# Shaping a nanobody against the DNA-binding domain of BphR

The starting design is a nanobody modelled against the GntR-type helix-turn-helix domain of BphR, a transcriptional regulator from Paraburkholderia xenovorans. All structures and binding effects here are model predictions, and experiments might show otherwise.

Target sequence: RSLIEATFQRLRADIVEGRLAAGSRLAIEDLKSRYEVSGGTVREALSLLVANNLVQTQAQRGFHVTPM

Starting nanobody: QVQLVESGGGVVQPGRSLRLSCAASGSTSSLFLMGWYRQAPGKQRELVASILSLGGYTNYADSVKGRFTISRDNSKNTMYLQMNSLKPEDTAVYYCYALAFDEEDEDSDDILMYWGQGTQVTVSS

Predicted starting complex, target first:
Amino acid sequence: RSLIEATFQRLRADIVEGRLAAGSRLAIEDLKSRYEVSGGTVREALSLLVANNLVQTQAQRGFHVTPM
Amino acid sequence: QVQLVESGGGVVQPGRSLRLSCAASGSTSSLFLMGWYRQAPGKQRELVASILSLGGYTNYADSVKGRFTISRDNSKNTMYLQMNSLKPEDTAVYYCYALAFDEEDEDSDDILMYWGQGTQVTVSS
């Protein structure tokens, strides 16, 4: 599996299991540190999560875990 | 900067089909997601379908699953929405939209959002 897919699965698991709280802000710098990957890898993983409705994004508001 | 141009809207009878197109131009390499929203009179804008640039993953609203198909021609930077078995409740203005990363800083959380002008779809007998 690609590094992007692996990061996506780790992030998805953390969201589903509540380690990343619903409605919380997801900062790229924090996710880089948490998963030890590049900003580009984080961006791609986040885009997959947006497509799956686990993460929301709005212009100038960044990324948030989908609220309950 | 990105410009989105929709086409393909119109008036059709229930049970018929339409295909919407959305052509993207400009700085399109940073686009990571494209999709369609619709807004019926007096209602909030709702997501219809989206497609991810990476892997072509798609998502659909429950109300259109099995009837609508989103696709993308990467060589033309054009996204399509095939709308089959149209119902009067599908009547709305359909807006193409796109999301892009900030190209200058890969660590930026900033997401740029672009909208098309909207195209009317009317399903009426």

Numbering runs sequentially along each chain, without an antibody scheme. Target residues are identified as such; all others belong to the binder.

Of the binding loops, CDR1 and CDR2 rest mainly on a target helix: Phe32 against its Ser47, and Leu52, Leu54 and Tyr57 around its Leu48. In CDR3, Phe101 lies against target Arg43, which also hydrogen-bonds to the loop's backbone. Asp107 and Asp109 form salt bridges with target Lys32 and Arg25, respectively.

Each trial modifies the best design so far, called the baseline.

## Trial 1

As a result of Leu52Gln, Leu54Ile and Tyr57Asn, predicted affinity decreases. All three original CDR2 side chains touch target Leu48, whereas the variant cannot be placed reliably. Lost hydrophobic cover is a plausible cause, though no single substitution can be blamed.

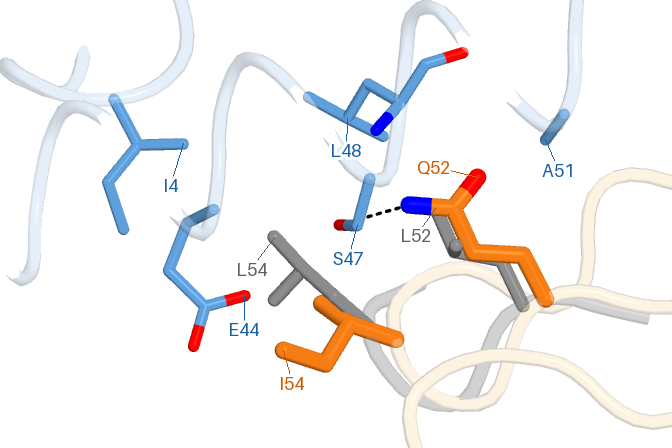
Leu52Gln and Leu54Ile near target Ile4, Glu44 and Leu48, with old side chains gray, new ones orange and target residues blue. The close-ups each come from a single predicted structure, whose polar contacts are dashed; the text follows the consensus of the predictions, so the two can differ.

## Trial 2

Carrying Leu52Ser, Leu54Glu and Asp105Trp, the binder is about unchanged in predicted binding, so the baseline stays. Ser52 and Glu54 give up the leucines' packing, while Trp105 keeps the backbone hydrogen bond to target Arg43. New contacts, including Phe32 with target Val50, may compensate.

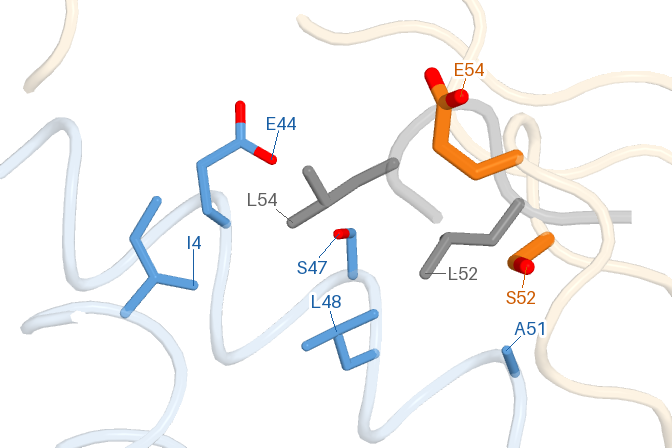
Leu52Ser and Leu54Glu near target Ile4, Glu44, Leu48 and Ala51.

## Trial 3

The Phe32Trp, Asp102Gly and Ser108Val variant's modelled grip is looser than before. Originally, Phe32 meets target Ser47, and the backbone at 102 and 108 bonds to target Arg43. No dependable pose emerges, so crowding by tryptophan and altered loop flexibility remain only possibilities.

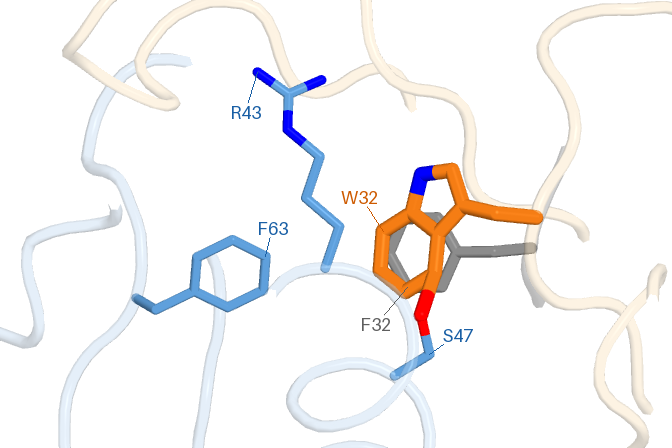
Phe32Trp beside target Arg43, Ser47 and Phe63.

## Trial 4

The Leu99His, Phe101Glu and Asp105Gln variant underperforms the baseline in predicted binding. These CDR3 changes replace a leucine that grazes target Thr57, the ring lying against target Arg43, and a residue whose backbone bonds to that arginine. The variant's placement is too uncertain to show which matters.

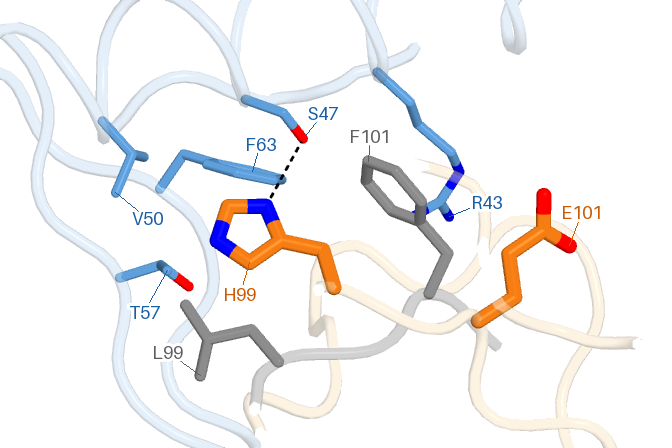
Phe101Glu and Leu99His near target Arg43, Val50, Thr57 and Phe63.

## Trial 5

Consider Glu106Thr with Asp110Glu. Computed affinity is neither appreciably raised nor lowered, and the baseline stays. Thr106 keeps the backbone bond to target Arg43 but loses glutamate's packing on target Gly39 and hydrogen bond to target Gly40. Position 110 gives up only a glancing contact with target Gln60.

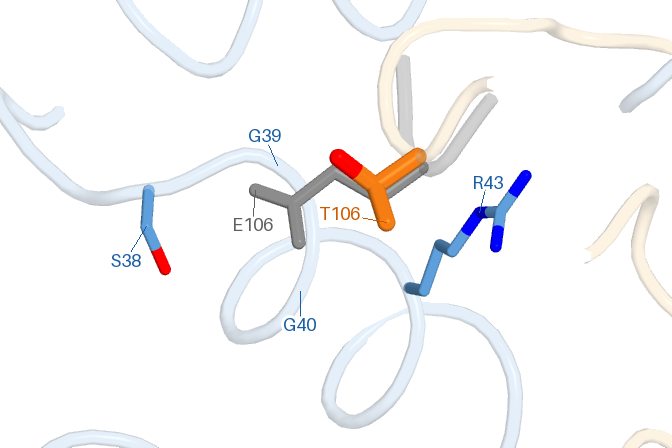
Glu106Thr beside target Gly39, Gly40 and Arg43.

## Trial 6

With Leu99Arg, Phe101Glu and Asp109Tyr, predicted affinity falls, and no reliable pose is found. Tyrosine lacks the charge that pairs Asp109 with target Arg25, while positions 99 and 101 trade hydrophobic side chains for charged ones. Any of these could contribute.

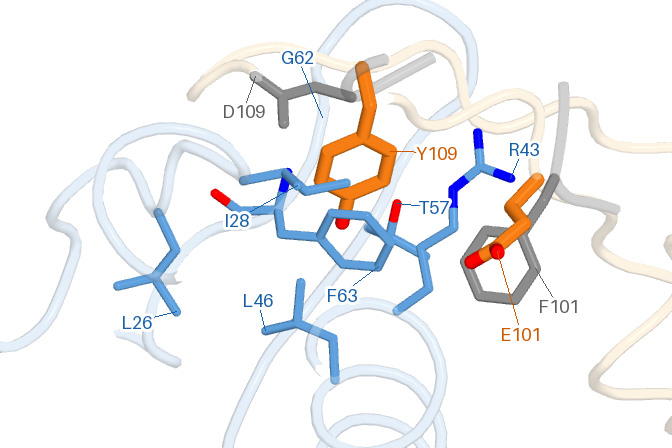
Asp109Tyr and Phe101Glu, overlaid on the baseline pose, near target Ile28, Arg43 and Phe63.

## Trial 7

Carrying Glu106Thr alone, the binder is essentially unchanged in predicted binding, and the baseline stays. Again the backbone bond to target Arg43 survives while the contacts with target Gly39 and Gly40 disappear. Glutamate's side chain apparently offers little net advantage in this pose.

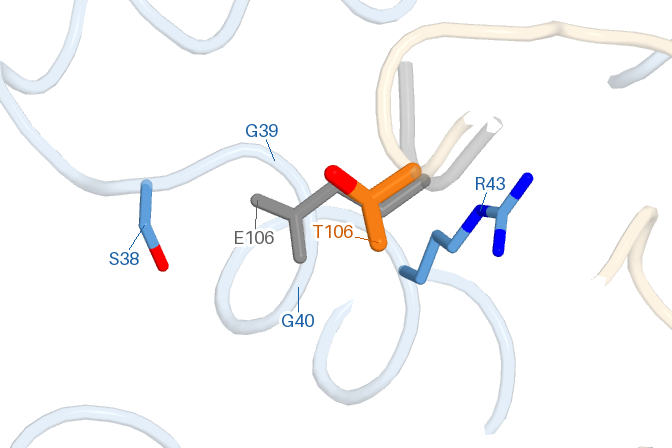
Glu106Thr near target Ser38, Gly39, Gly40 and Arg43.

## Trial 8

The Phe101Leu variant's computed grip is looser than before. Phe101 packs against target Arg43, but with leucine the binder finds no convincing position. Hydrophobicity alone thus seems insufficient: a flat aromatic face can interact with arginine's positive charge in a way that leucine cannot.

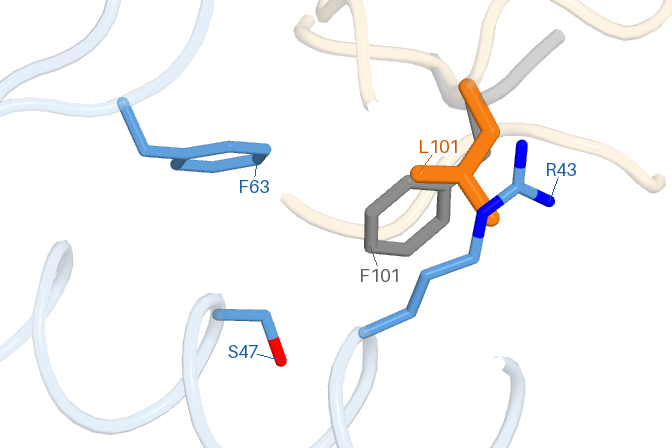
Phe101Leu, overlaid on the baseline pose, beside target Arg43, Ser47 and Phe63.

## Trial 9

The Phe32Met, Gly55Thr and Asn59Glu variant far outperforms the baseline in predicted binding and replaces it. The pose shifts. Flexible Met32 lies against target Arg43 and Glu44, where phenylalanine met target Ser47. In CDR2, two previously marginal positions engage: Thr55 touches target Ile4, and Glu59 packs against target Phe8 and forms a salt bridge with target Arg12.

Leu33 also settles onto target Ser47 and Leu48, and framework Tyr37 hydrogen-bonds to the backbone of target Ala51, though Leu52 leaves that alanine. Broader coverage of the helices probably explains the gain, which belongs to the substitutions as a group.

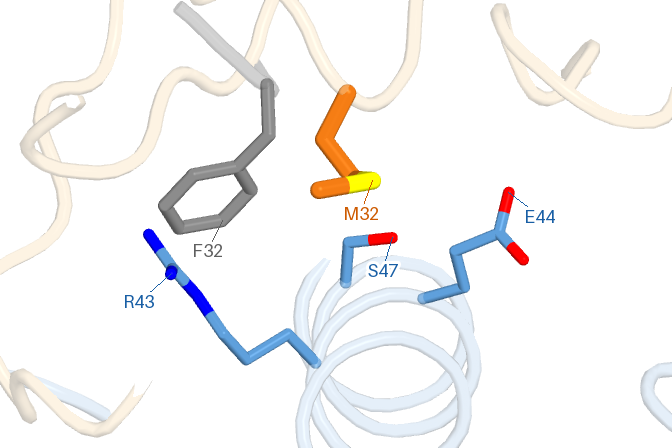
Phe32Met beside target Arg43, Glu44 and Ser47.

## Trial 10

Consider Glu106Thr with Leu112Ser. Predicted affinity is raised, and both enter the baseline. In the shifted pose, Glu106 offers only its backbone bond to target Arg43; threonine keeps this and nestles against target Gly39 and Gly40. Thr55 gains a hydrogen bond to target Glu44, and the Glu103 backbone gains one to target Arg43.

A substitution's value may therefore depend on the pose. However, Ser112 could also contribute, although neither it nor leucine steadily touches the target.

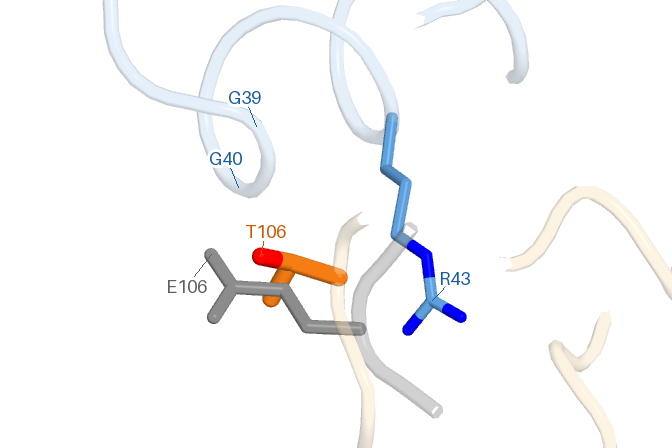
Glu106Thr against target Gly39, Gly40 and Arg43.

## Trial 11

As a result of Leu52Asp and Ser108Phe, predicted affinity drops sharply, and the pose becomes unreliable. Leu52 sits against target Ile4, Glu44 and Leu48, where aspartate would bring negative charge to a hydrophobic patch beside another acid. Phenylalanine at 108 might also disturb the backbone bond to target Arg43.

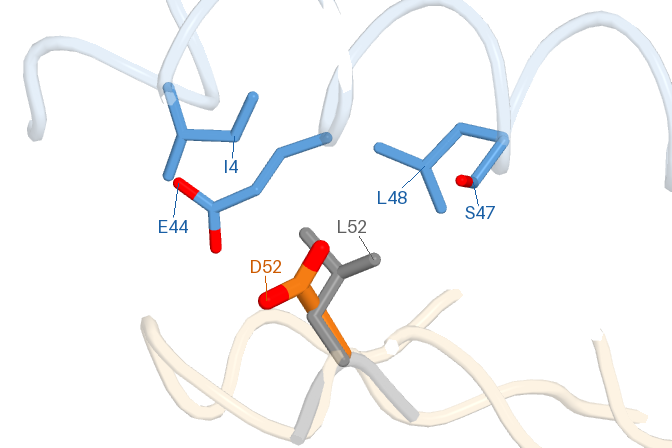
Leu52Asp, overlaid on the baseline pose, near target Ile4, Glu44 and Leu48.

## Trial 12

Carrying Tyr97Trp, the binder is improved in predicted binding and becomes the baseline. Both rings, at the base of CDR3, rest on target Ala51, but the larger indole plausibly covers that small hydrophobic side chain better. Elsewhere, Thr106 gains packing against target Arg43, while Leu33 loses touch with target Ala51.

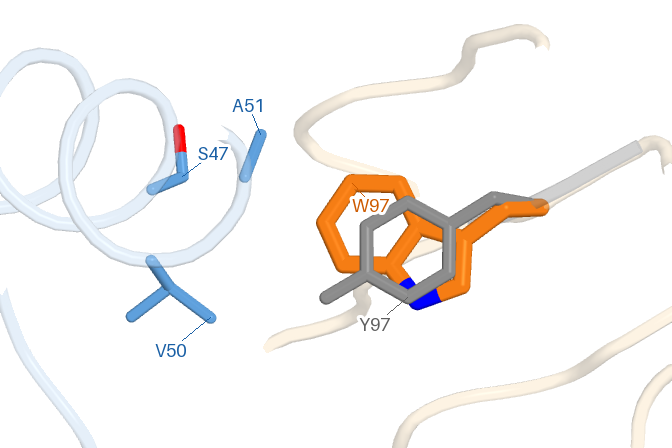
Tyr97Trp beside target Ser47, Val50 and Ala51.

## Trial 13

The Trp97Phe and Phe101Glu variant's modelled grip is looser than before. Phe97 still reaches target Ala51 with a smaller ring. Glu101 exchanges packing on target Arg43 and Phe63 for a salt bridge to the arginine, whose bonds to the backbone at 103 and 105 disappear. The charge pair seems unable to offset the combined losses.

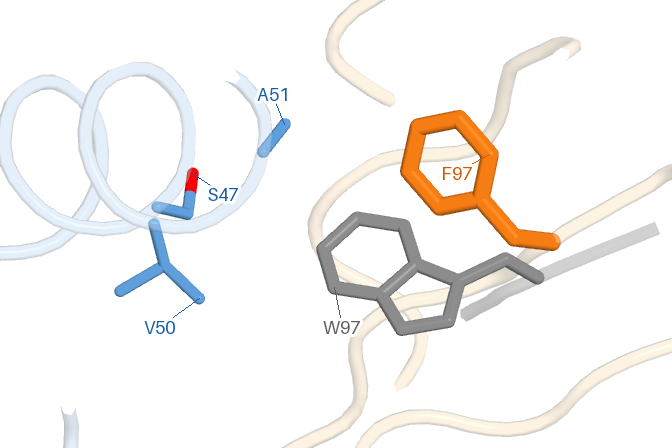
Trp97Phe beside target Ser47, Val50 and Ala51.

## Trial 14

The Thr106Ile variant falls far short of the baseline in predicted binding. Isoleucine still touches target Gly39 but loses target Gly40 and Arg43, including the backbone hydrogen bond. Glutamate and threonine both preserve that bond, suggesting that a bulky, wholly nonpolar branch prevents the loop from seating properly.

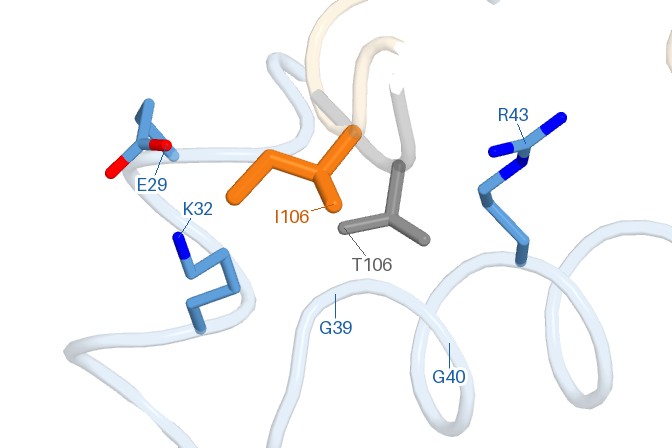
Thr106Ile near target Lys32, Gly39, Gly40 and Arg43.

## Trial 15

Consider Leu33Ile, Asp110Glu and Ile111Val. Computed affinity is raised, and all three join the baseline. Ile33 still packs against target Ser47 and Leu48, Val111 still meets target Thr57 and Phe63 on the strands, and position 110 remains without a steady partner. Leu99 loses contact with target Ser47. These contacts do not explain the gain.

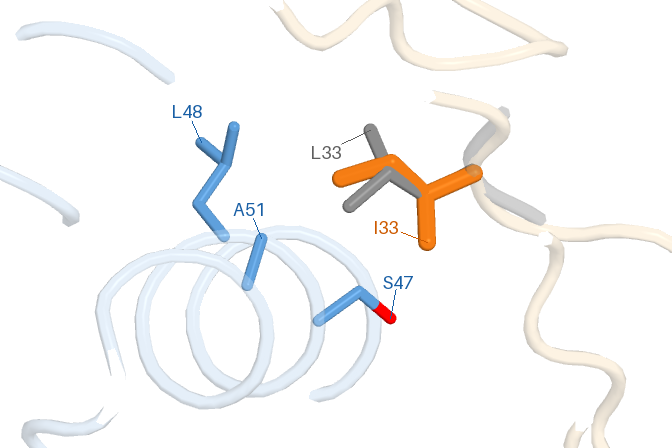
Leu33Ile beside target Ser47, Leu48 and Ala51.

## Trial 16

With Leu99Ile, predicted affinity decreases. Both isomers touch target Val50, and an unfavorable approach between Asp107 and target Glu29 even disappears. The contacts leave the loss unexplained, though branching nearer the backbone may fit this part of CDR3 less well.

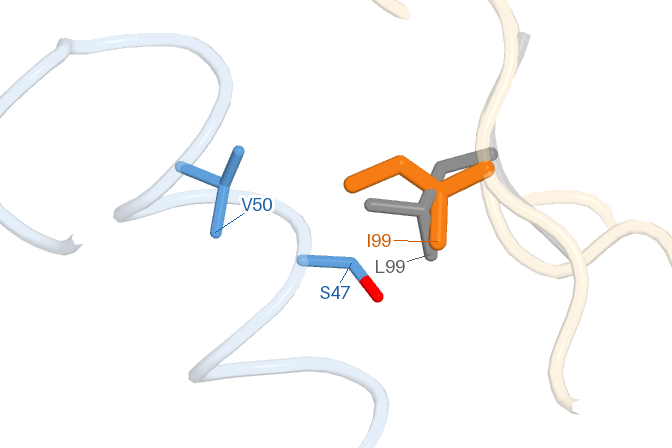
Leu99Ile beside target Ser47 and Val50.

## Trial 17

Carrying Phe101Asp, the binder is severely impaired in predicted binding. Aspartate forms a salt bridge with target Arg43 but abandons the ring's packing on it and on target Phe63. The Glu103 backbone bond is also lost, and new contacts elsewhere do not compensate. This single substitution suggests that aromatic packing matters more here than complementary charge.

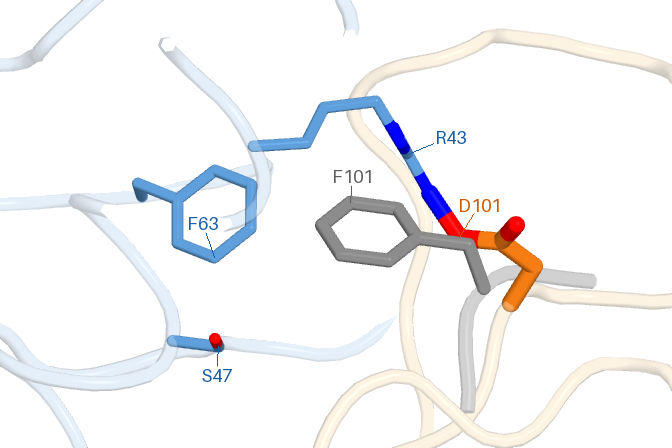
Phe101Asp near target Arg43, Ser47 and Phe63.

## Trial 18

The Glu59Gly, Phe101Trp and Ser108Thr variant's modelled grip is much looser than before. Gly59 loses the contact with target Phe8. Trp101 retains the packing on target Arg43 and Phe63, but the backbone bonds to that arginine from 103 and 108 vanish, leaving Thr108 just brushing target Ile28. Either region could account for the loss.

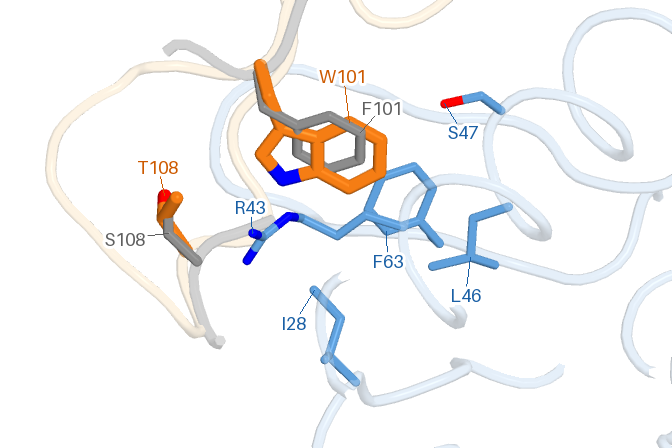
Phe101Trp and Ser108Thr near target Ile28, Arg43 and Phe63.

## The resulting design

The best design is that of trial 15. It carries Phe32Met, Leu33Ile, Gly55Thr, Asn59Glu, Tyr97Trp, Glu106Thr, Asp110Glu, Ile111Val and Leu112Ser, and is predicted to bind far better than the start, with a confidently modelled interface.

Final nanobody: QVQLVESGGGVVQPGRSLRLSCAASGSTSSLMIMGWYRQAPGKQRELVASILSLTGYTEYADSVKGRFTISRDNSKNTMYLQMNSLKPEDTAVYYCWALAFDEEDTDSDEVSMYWGQGTQVTVSS

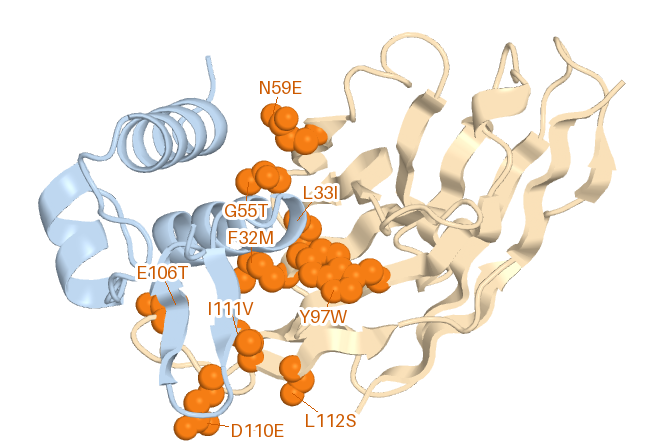
The whole final complex, with the target pale blue, the binder pale orange and side chains that differ from the start as orange spheres.

## What the target wants

The predictions favor a binder organized around target Arg43, with phenylalanine at 101, small, polar threonine at 106, and backbone hydrogen bonds from 103, 105, 106 and 108. Nearby, Asp107 and Asp109 pair with target Lys32 and Arg25, and Val111 covers the strands.

Along the helix that follows target Arg43, they favor mostly hydrophobic side chains: Met32, Ile33 and Leu52, with large, aromatic Trp97 over target Ala51 and Leu99 against target Val50. Thr55, Tyr57 and Glu59 extend the interface to the helix bearing target Ile4 and Phe8. Several of these choices are supported only in combination.

The clearest things to avoid, according to the models, are aspartate or leucine at 101 and isoleucine at 99 or 106. Glutamate at 101, aspartate at 52 and glycine at 59 are also suspect, though tested only alongside other changes. Overall, the predictions reward close packing and an intact backbone cradle for target Arg43 over an added salt bridge to it.